# A nanobody against OCRL inositol polyphosphate-5-phosphatase

The target, from OCRL inositol polyphosphate-5-phosphatase: QLPLDFDNNGTEDPPLKIPKEIWLLVDHLYKHACQEEDLFQTPGMQNELQDIIDCLDTTIPVTIPGSNHSVAEALLIFLEALPEPVVCYELYNNCLDSALDSRLCRQVISQLPRVHRNVFRYLMAFLRELLKYSQYNNLNANMIATLFASLMIRPPPKVSGRQSAQERQKSIDFILSFLLSGDEE

The starting nanobody: EVQLQASGGGLVQAGGSLRLSCAASGSSIKNMIVAWYRQSPGKERELVAKSYKRITYFADSVKGRFTISNDAAKNTVDLQMNSLKPEDTAVYYCNAREVGGLVQDDGDYDVWGQGTQVTVSS

Backbone model:
């Protein structure tokens, strides 16, 4: 389960129940990195990643240290290190089965536990914003979907279980549905 | 190509301790996300602990009793299990995954180690 007990700090927006670390990393990238050349395509620095992780252990840091590339990499690491992916294991098969129908994709998201659903929507809003600046950051929808599907939609762990090429493509198509269409409840 | 070996299992009385080790060859485990899973007979494999550098997660059932440490010299990630209970009896597996931090990296391959049996007698 994703952590709860996260309050928005320093904004007038309604409270959003998402993990503090995800909120801080995404907020930073949204405000400062959408025009960063080759964002998510340039590796961060290991010392900066360590500094960022240490910074996130405090309450609400004034600034997040390091380059935008290091902050971007930290976000990906944090999403991968979660005990369960954003699309929880229980809904994994439903997620893949819905990939061909945009309406069914949104029904799957509505079934997520509240925190997972909030994180998903928050991430999709950020990723759609990145697409508005594709001429600067060199990201397109397929690149973003390929990367974030691998982080957010993972098969339940099994001794011999690996995601097949077909399952991987369906997970990419699921994310593309939300990147290329408006956000609907 | 990374290969993993889990070791350190055995028989222990309730309240005892064991240290499991996940040793990697072929690549540095230091920069990987390492997870420990366990599987009891008739049950599905469950996550016990997950770590990347200083980031750690523990299942609620083991929080406060289990810890993770890294040994860069031995290229291992160790699971220290204290205050063991009969419910902790299972085959323990380690798993490692390189983080795909760049768009041009097509999903990383999960690598699983052979399991090591932990038996906690009541």
């Amino acid at each position: 389960q994703l952590p709860l007990d996260f309050d928005n700090n320093g904004t007038e927006d309604p409270p959003l129940k998402i993990p503090k670390e995800i909120w801080l990393l995404v907020d930073h990238l949204y405000k400062h990195a959408c025009q960063e050349e080759d964002l998510f395509q340039t590796p961060g620095m290991q010392n900066e990643l360590q500094d960022i992780i240490d910074c996130l252990d405090t309450t609400i840091p004034v600034t997040i240290p390091g380059s935008n590339h290091s902050v971007a990499e930290a976000l990906l690491i944090f999403l991968e290190a979660l005990p369960e992916p954003v699309v929880c294991y229980e809904l994994y098969n439903n997620c893949l089965d819905s990939a061909l129908d945009s309406r069914l994709c949104r029904q799957v998201i509505s079934q997520l536990p509240r925190v997972h659903r909030n994180v998903f929507r928050y991430l999709m809003a950020f990723l759609r914003e990145l697409l508005k600046y594709s001429q600067y950051n060199n990201l397109n929808a397929n690149m973003i979907a390929t990367l974030f599907a691998s982080l957010m939609i993972r098969p339940p762990p099994k001794v011999s279980g690996r995601q097949s090429a077909q399952e991987r493509q369906k997970s990419i198509d699921f994310i593309l549905s939300f990147l290329l269409s408006g956000d609907e409840e | 190509e990374v290969q993993l070996q889990a070791s350190g299992g055995g028989l222990v009385q309730a309240g005892g301790s064991l240290r499991l080790s996940c040793a990697a060859s072929g690549s540095s485990i230091k920069n990987m996300i390492v997870a420990w899973y366990r599987q009891s007979p008739g049950k599905e494999r469950e996550l016990v602990a997950k770590s990347y550098k200083r980031i750690t997660y523990f299942a609620d059932s083991v929080k406060g009793r289990f810890t993770i440490s890294n040994d860069a010299a031995k290229n291992t990630v160790d699971l220290q299990m204290n205050s063991l209970k009969p419910e902790d009896t299972a085959v323990y597996y380690c798993n490692a995954r390189e983080v795909g931090g760049l768009v041009q990296d097509d999903g990383d391959y999960d690598v699983w180690g052979q399991g090591t049996q932990v038996t906690v007698s009541s």

The site combines helical surfaces of the target, including Glu73, Ile77, Glu80, Leu147 and Leu151, with loops around Phe40, Pro83 and Pro157. The starting binder meets it with all three complementarity-determining regions (CDRs) and part of its framework. Residues are numbered sequentially along each chain, not by an antibody scheme. All structures and binding outcomes here are predictions, with no experimental measurements behind them. Each trial is built on, and compared with, the best design so far.

1. Gly107Pro in CDR3 gives a predicted gain and is kept. The glycine only grazes the target's Arg168, whereas the proline ring rests against the target's Ser150. Proline also restricts the backbone, so the gain may reflect both added contact and a loop with less freedom to lose on binding.

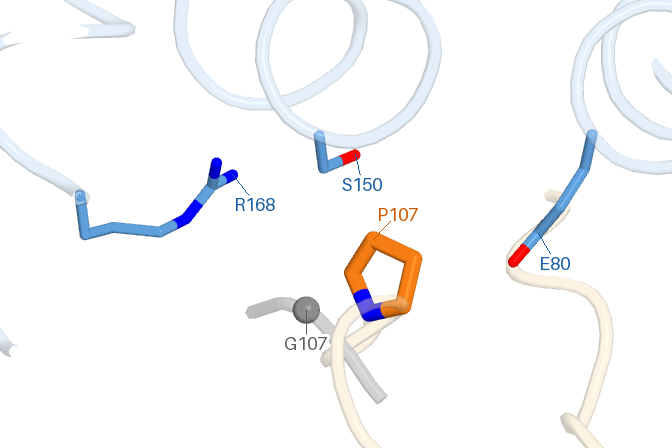
Gly107Pro near the target's Glu80, Ser150 and Arg168, with the old side chain gray, the new one orange and target residues blue. The close-ups each come from a single predicted structure, whose polar contacts are dashed; a bond that most other predictions lack is treated as absent in the text.

2. Tyr52Thr in CDR2 and Asp108Glu in CDR3 bring a large predicted loss and are discarded. Beforehand, Tyr52 lies against the target's Ile53 and Ile77, and Asp108 forms a salt bridge with the target's Arg168. The variant cannot be placed reliably on the target. Threonine probably cannot cover the isoleucines as an aromatic ring does, but the longer acid at 108 may also contribute.

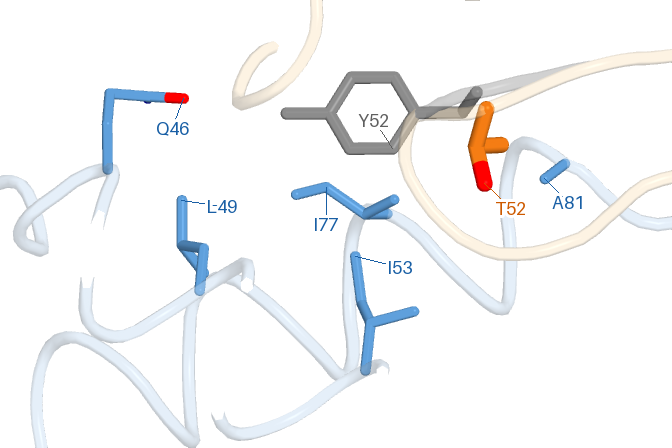
Tyr52Thr, overlaid on the earlier pose, with the target's Gln46, Leu49, Ile53, Ile77 and Ala81.

3. With Val99Arg and Leu102Asn, both in CDR3, predicted affinity increases, and the pair is carried forward. Arg99 preserves the valine's contact with the target's Ile77 and brings positive charge to an acidic neighborhood. Asn102 lies against the target's Gln41, where leucine touched Thr42 and Pro43. Elsewhere, binder Arg54 gains a salt bridge to the target's Asp57, and binder Arg97 is no longer close to the target's like-charged Arg154. Better electrostatics is a plausible explanation, though neither replacement is tested alone.

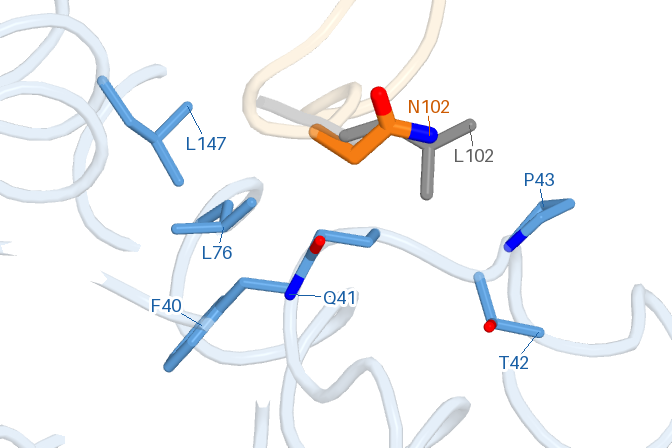
Leu102Asn with the target's Phe40, Gln41, Thr42, Pro43, Leu76 and Leu147.

4. Ile33Trp in CDR1 comes out behind in the prediction, so isoleucine stays. Tryptophan retains the contacts with the target's Glu80 and Ala81, reaches Ile77 and donates a hydrogen bond to Glu80. However, the binder's framework Leu47 loses touch with the target's Pro83. The bulky ring may shift how the binder sits, at a cost greater than its local gains.

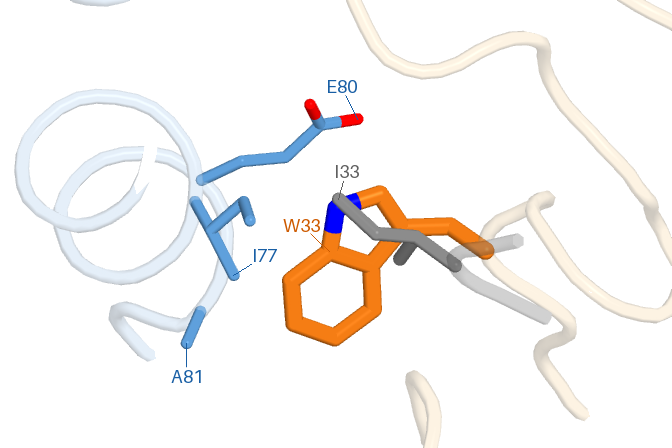
Ile33Trp with the target's Ile77, Glu80 and Ala81.

5. For Lys53Gln in CDR2 with Gly100Tyr and Gly101Asn in CDR3, the predicted effect is strongly negative, and none is kept. The original residues make only light contact: Lys53 with the target's Gln46, Gln50 and Ile53, both glycines with its Leu76, and Gly101 also with its Glu73. No dependable binding arrangement emerges for the variant. These particular side chains may crowd or reshape the loop, but the old contacts do not identify a cause.

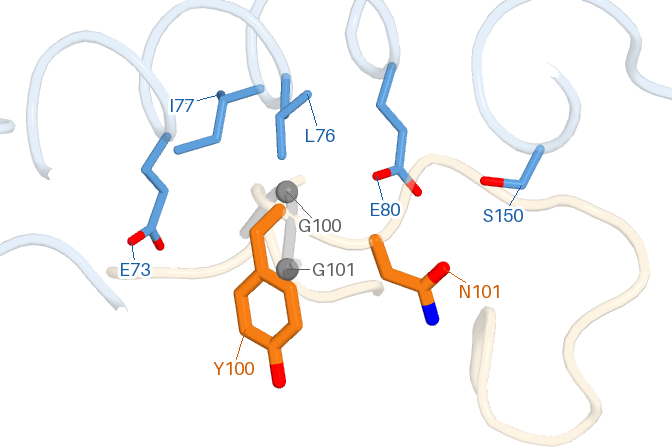
Gly100Tyr and Gly101Asn, overlaid on the earlier pose, with the target's Glu73, Leu76, Ile77, Glu80 and Ser150.

6. Asn31His in CDR1 and Tyr52Asn in CDR2 fall far behind in the prediction and are dropped. Asn31 had touched the target's Gln46, and Tyr52 had covered its Ile53 and Ile77; the variant's placement is uncertain. As in trial 2, a small polar residue replaces a ring on a hydrophobic patch. This strengthens the suspicion that Tyr52 matters, although His31 could share the blame.

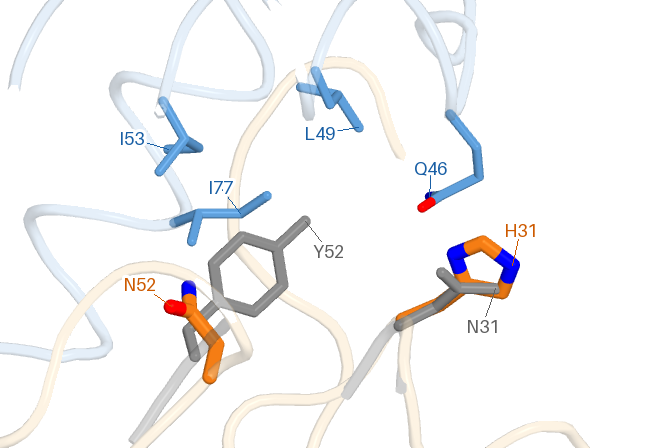
Tyr52Asn and Asn31His, overlaid on the earlier pose, with the target's Gln46, Leu49, Ile53 and Ile77.

7. Ile55Leu in CDR2, with Arg97Lys and Gly100Ile in CDR3, yields a predicted gain, and all three are adopted. Leu55 meets the target's Ile53 and Phe78 just as isoleucine did, and Lys97 maintains the salt bridge to the target's Glu80. The clearest difference is at 100, where a glancing contact with the target's Leu76 gives way to packing against Ile77 and Glu80. Filling this space may explain the gain, but the conservative replacements could also help.

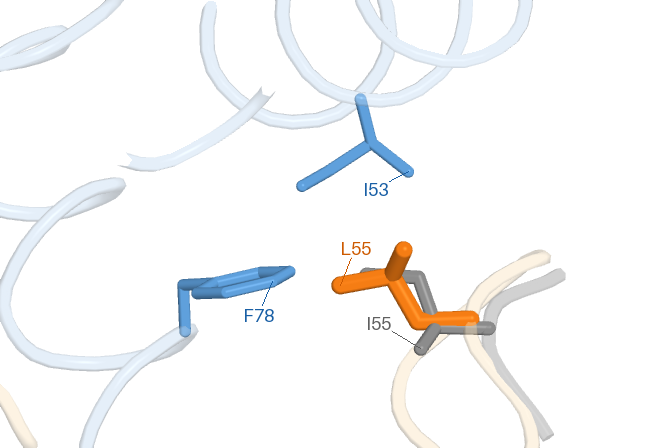
Ile55Leu with the target's Ile53 and Phe78.

8. Tyr57Phe in CDR2 leaves predicted affinity essentially unchanged, and tyrosine is retained. Both rings touch the target's Ala81 and Pro83, and phenylalanine also reaches its Pro3, Phe78 and Leu82. The hydroxyl appears dispensable on this nonpolar surface, yet the wider contact brings no evident benefit.

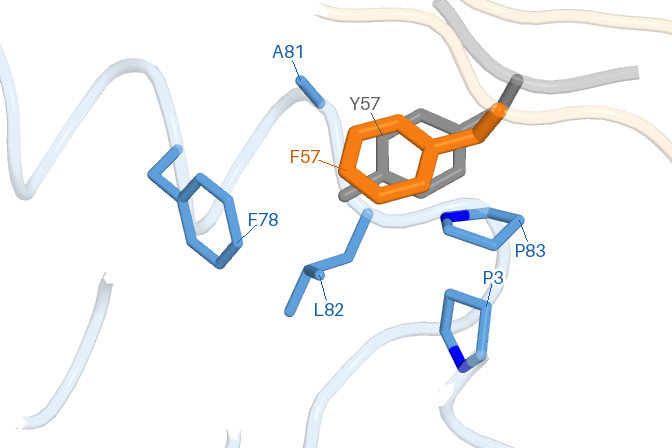
Tyr57Phe with the target's Pro3, Phe78, Ala81, Leu82 and Pro83.

9. Tyr57Pro in CDR2, with Lys97Tyr and Asp108Trp in CDR3, produces a large predicted loss and is rejected. Pro57 still touches the target's Ala81 and Pro83. Tyr97 offers the target's Glu80 a hydrogen bond in place of a salt bridge, while binder Lys50 picks up the ionic pairing. Trp108 lies against the target's Glu80 and Leu151, giving up the salt bridge to Arg168 and a backbone hydrogen bond to Arg162. Binder Val103 also loses its backbone hydrogen bond with the target's Phe40. Together, these changes suggest that CDR3 has been dislodged.

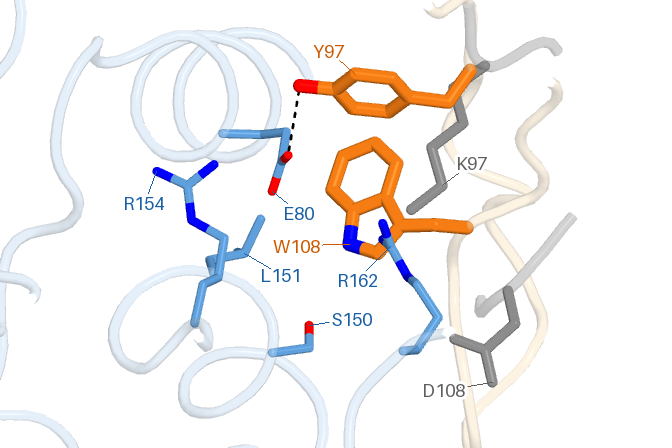
Asp108Trp and Lys97Tyr, with the old binder overlaid on the new pose, near the target's Glu80, Ser150, Leu151, Arg154 and Arg162.

10. With Tyr52Gly and Tyr57Pro in CDR2 and Asp108Glu in CDR3, predicted affinity decreases sharply, and the best design so far stands. The variant has no trustworthy position on the target. It lacks the rings that covered the target's Ile53 and Ile77 and its Ala81 and Pro83, and it lengthens the acid that paired with its Arg168. All three positions figure in earlier predicted losses, so their shares cannot be separated.

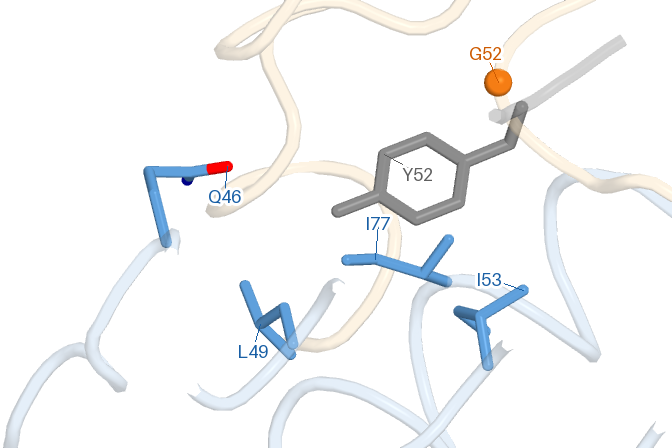
Tyr52Gly, overlaid on the earlier pose, with the target's Gln46, Leu49, Ile53 and Ile77.

11. Val103Ile and Tyr109Glu in CDR3 come out ahead in the prediction, and both are kept. Ile103 retains the backbone hydrogen bond with the target's Phe40 and the contacts with Gln41, Met143 and Leu147, and now packs against Phe40 too. Tyr109 had no consistent partner, whereas Glu109 forms a salt bridge with the target's Arg162. The backbone of binder Ile100 also gains a hydrogen bond to the target's Glu80, though binder Arg54 loses its bridge to the target's Asp57. Fuller hydrophobic packing and the new charge pair may each contribute.

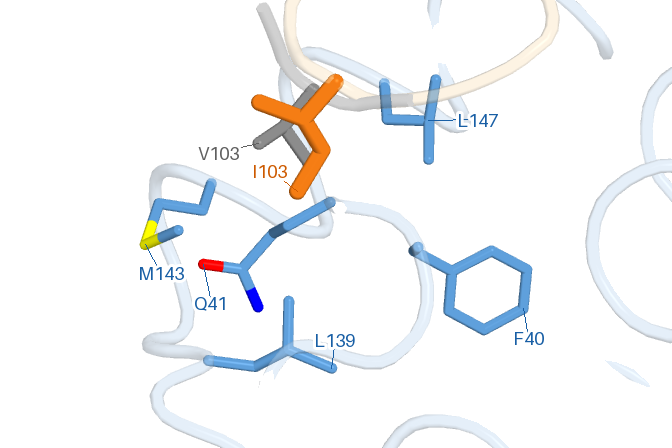
Val103Ile with the target's Phe40, Gln41, Leu139, Met143 and Leu147.

12. The predicted effect of Lys53Arg in CDR2 and Ile100Thr in CDR3 is strongly negative, and neither is kept. Arg53 makes hydrogen bonds to the target's Gln46 and Gln50, where lysine rested on Ile53. Thr100 loses the isoleucine's packing on the target's Glu80 and Leu151 and its backbone hydrogen bond to Glu80, and merely brushes Pro43, Gly44 and Glu73. Binder Arg99 switches its salt bridge from the target's Glu73 to Glu80. The loop appears to rearrange, perhaps because threonine is too small and polar to hold the isoleucine's place.

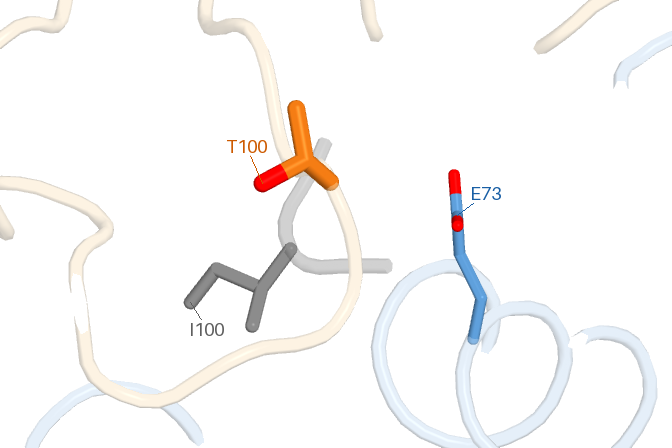
Ile100Thr, with the old binder overlaid on the new pose, near the target's Glu73.

13. Leu55Ile in CDR2 and Asn102Lys in CDR3 come out far behind in the prediction and are set aside. Ile55 keeps contact with the target's Phe78 and adds Ile53, while Lys102 keeps the target's Gln41 and adds Pro43. The neighboring binder Ile103 loses its contact with Gln41. Since earlier designs accommodate Ile55, lysine is the likelier cause, but these modest contact changes do not explain so large an effect.

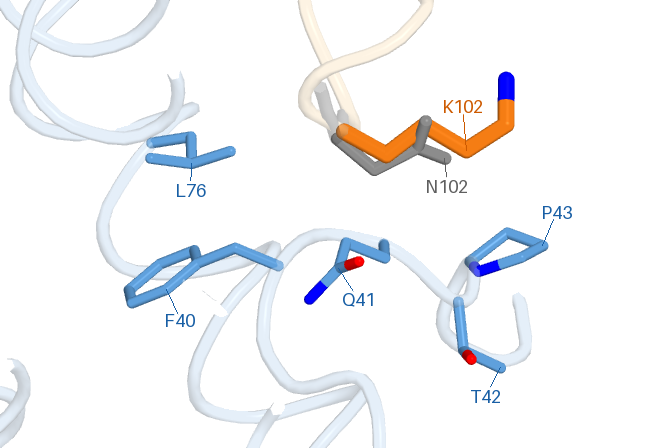
Asn102Lys with the target's Phe40, Gln41, Thr42, Pro43 and Leu76.

14. Gly101Arg in CDR3 increases predicted affinity and joins the best design so far. Glycine scarcely reaches the target's Glu73 and Leu76, whereas arginine lies against Glu73. No salt bridge is assigned to it, so the benefit probably comes from added packing and a general attraction between opposite charges. It outweighs any cost of the lost contact between binder Lys53 and the target's Ile53.

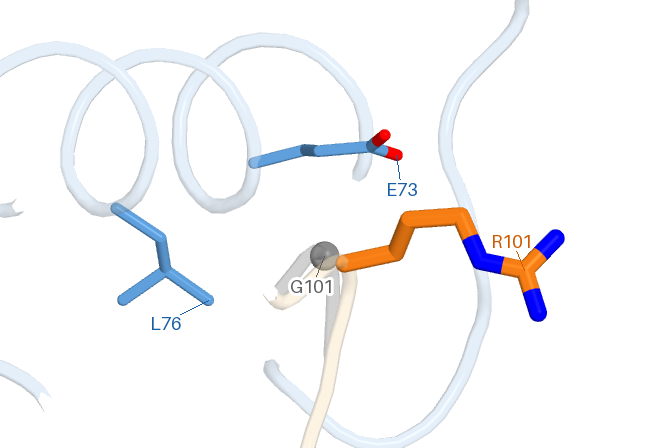
Gly101Arg with the target's Glu73 and Leu76.

15. Arg54Ser and Tyr57Phe in CDR2 have no appreciable predicted effect and are not adopted. Ser54 makes a hydrogen bond to the target's Asp54 in place of the arginine's salt bridge. Phe57 extends the contact with the target's Pro83 to Phe78, Ala81 and Leu82. Binder Glu109 loses its bridge to the target's Arg162, and binder Trp112 leaves the target's Pro157. Given that Phe57 alone was neutral in trial 8, the charge at binder position 54 seems inessential, although effects could be cancelling.

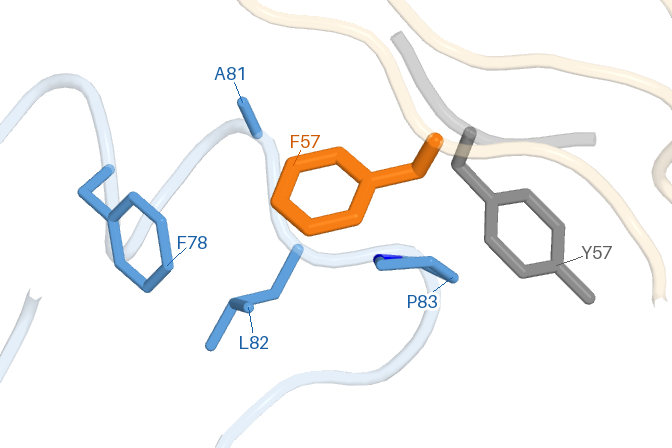
Tyr57Phe with the target's Phe78, Ala81, Leu82 and Pro83.

16. Arg54His in CDR2 and Asn102Pro in CDR3 cause a large predicted loss and are discarded. His54 trades the salt bridge for hydrogen bonds to the target's Asp54 and Asp57, and Pro102 touches the target's Thr42 as well as Gln41. Further along CDR3, Ile100 loses its backbone hydrogen bond to the target's Glu80, and Pro107 leaves the target's Ser150. Because serine appears tolerated at binder position 54, distortion of the loop by Pro102 is the more plausible explanation, though it is not isolated.

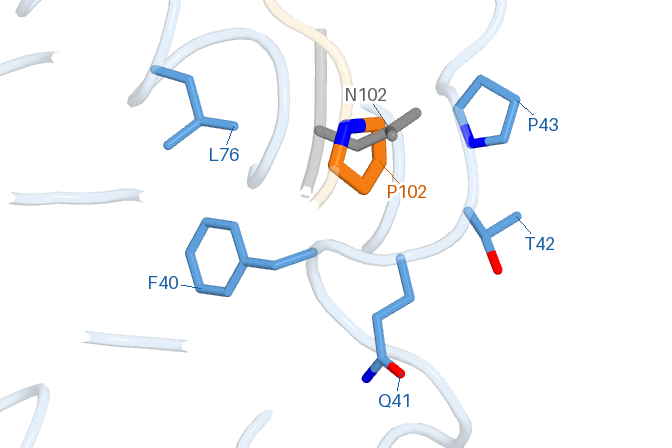
Asn102Pro with the target's Phe40, Gln41, Thr42, Pro43 and Leu76.

17. With Ile100Phe and Glu109Asp in CDR3, predicted affinity decreases, and neither is retained. Phe100 keeps the backbone hydrogen bond to the target's Glu80 and the contacts with Ser150 and Leu151, but no longer packs against Glu80. Binder Pro107 also loses the target's Ser150. Asp109 preserves the salt bridge to the target's Arg162, so the contacts point more toward a poorly fitting ring than toward the shorter acid.

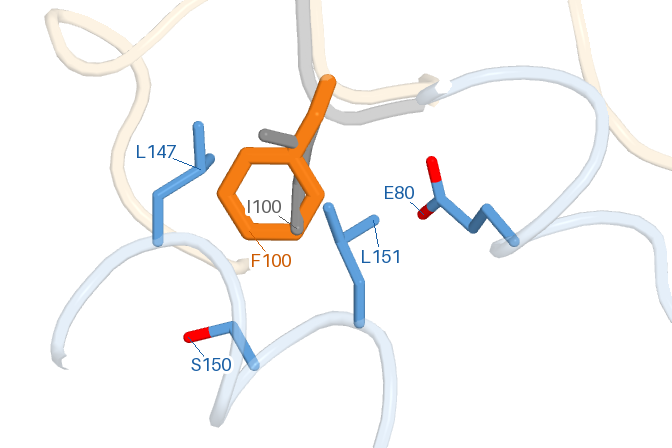
Ile100Phe with the target's Glu80, Leu147, Ser150 and Leu151.

The best design overall is that of trial 14, carrying Ile55Leu, Arg97Lys, Val99Arg, Gly100Ile, Gly101Arg, Leu102Asn, Val103Ile, Gly107Pro and Tyr109Glu. It comes out far ahead of the starting nanobody in the prediction, and its interface is modelled with confidence.

The final sequence: EVQLQASGGGLVQAGGSLRLSCAASGSSIKNMIVAWYRQSPGKERELVAKSYKRLTYFADSVKGRFTISNDAAKNTVDLQMNSLKPEDTAVYYCNAKERIRNIQDDPDEDVWGQGTQVTVSS

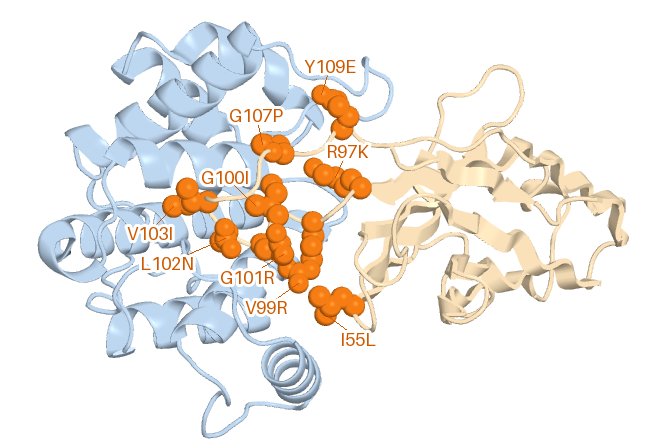
The final complex, with the target pale blue, the binder pale orange and side chains that differ from the start shown as orange spheres.

Against this target, the predictions favor a CDR3 that matches local charge: Lys97 for the target's Glu80, Arg99 and Arg101 beside its Glu73, and Glu109 for its Arg162. They favor aliphatic packing alongside, with Ile100 on the target's Ser150 and Leu151 and Ile103 against its Phe40, Met143 and Leu147, each also making a backbone hydrogen bond. Asn102 and Pro107 complete the preferred loop. Only Pro107 and Arg101 show a predicted gain in isolation; the others arrive in combinations.

Outside CDR3, the predictions favor keeping Tyr52 on the target's Ile77, the compact Ile33 beside its Glu80, and either tyrosine or phenylalanine at 57 against its Pro83. Binder Lys50, hydrogen-bonded to the target's backbone at Glu80 and Leu82, and framework Tyr37, Leu47 and Trp112 support the interface but are never varied. The predictions disfavor tryptophan at 33 and, on evidence from combined replacements, small residues at 52, proline at 57, threonine or aromatic rings at 100, lysine or proline at 102, and replacing Asp108. Added local contacts tend not to pay when the rest of the modelled interface loosens.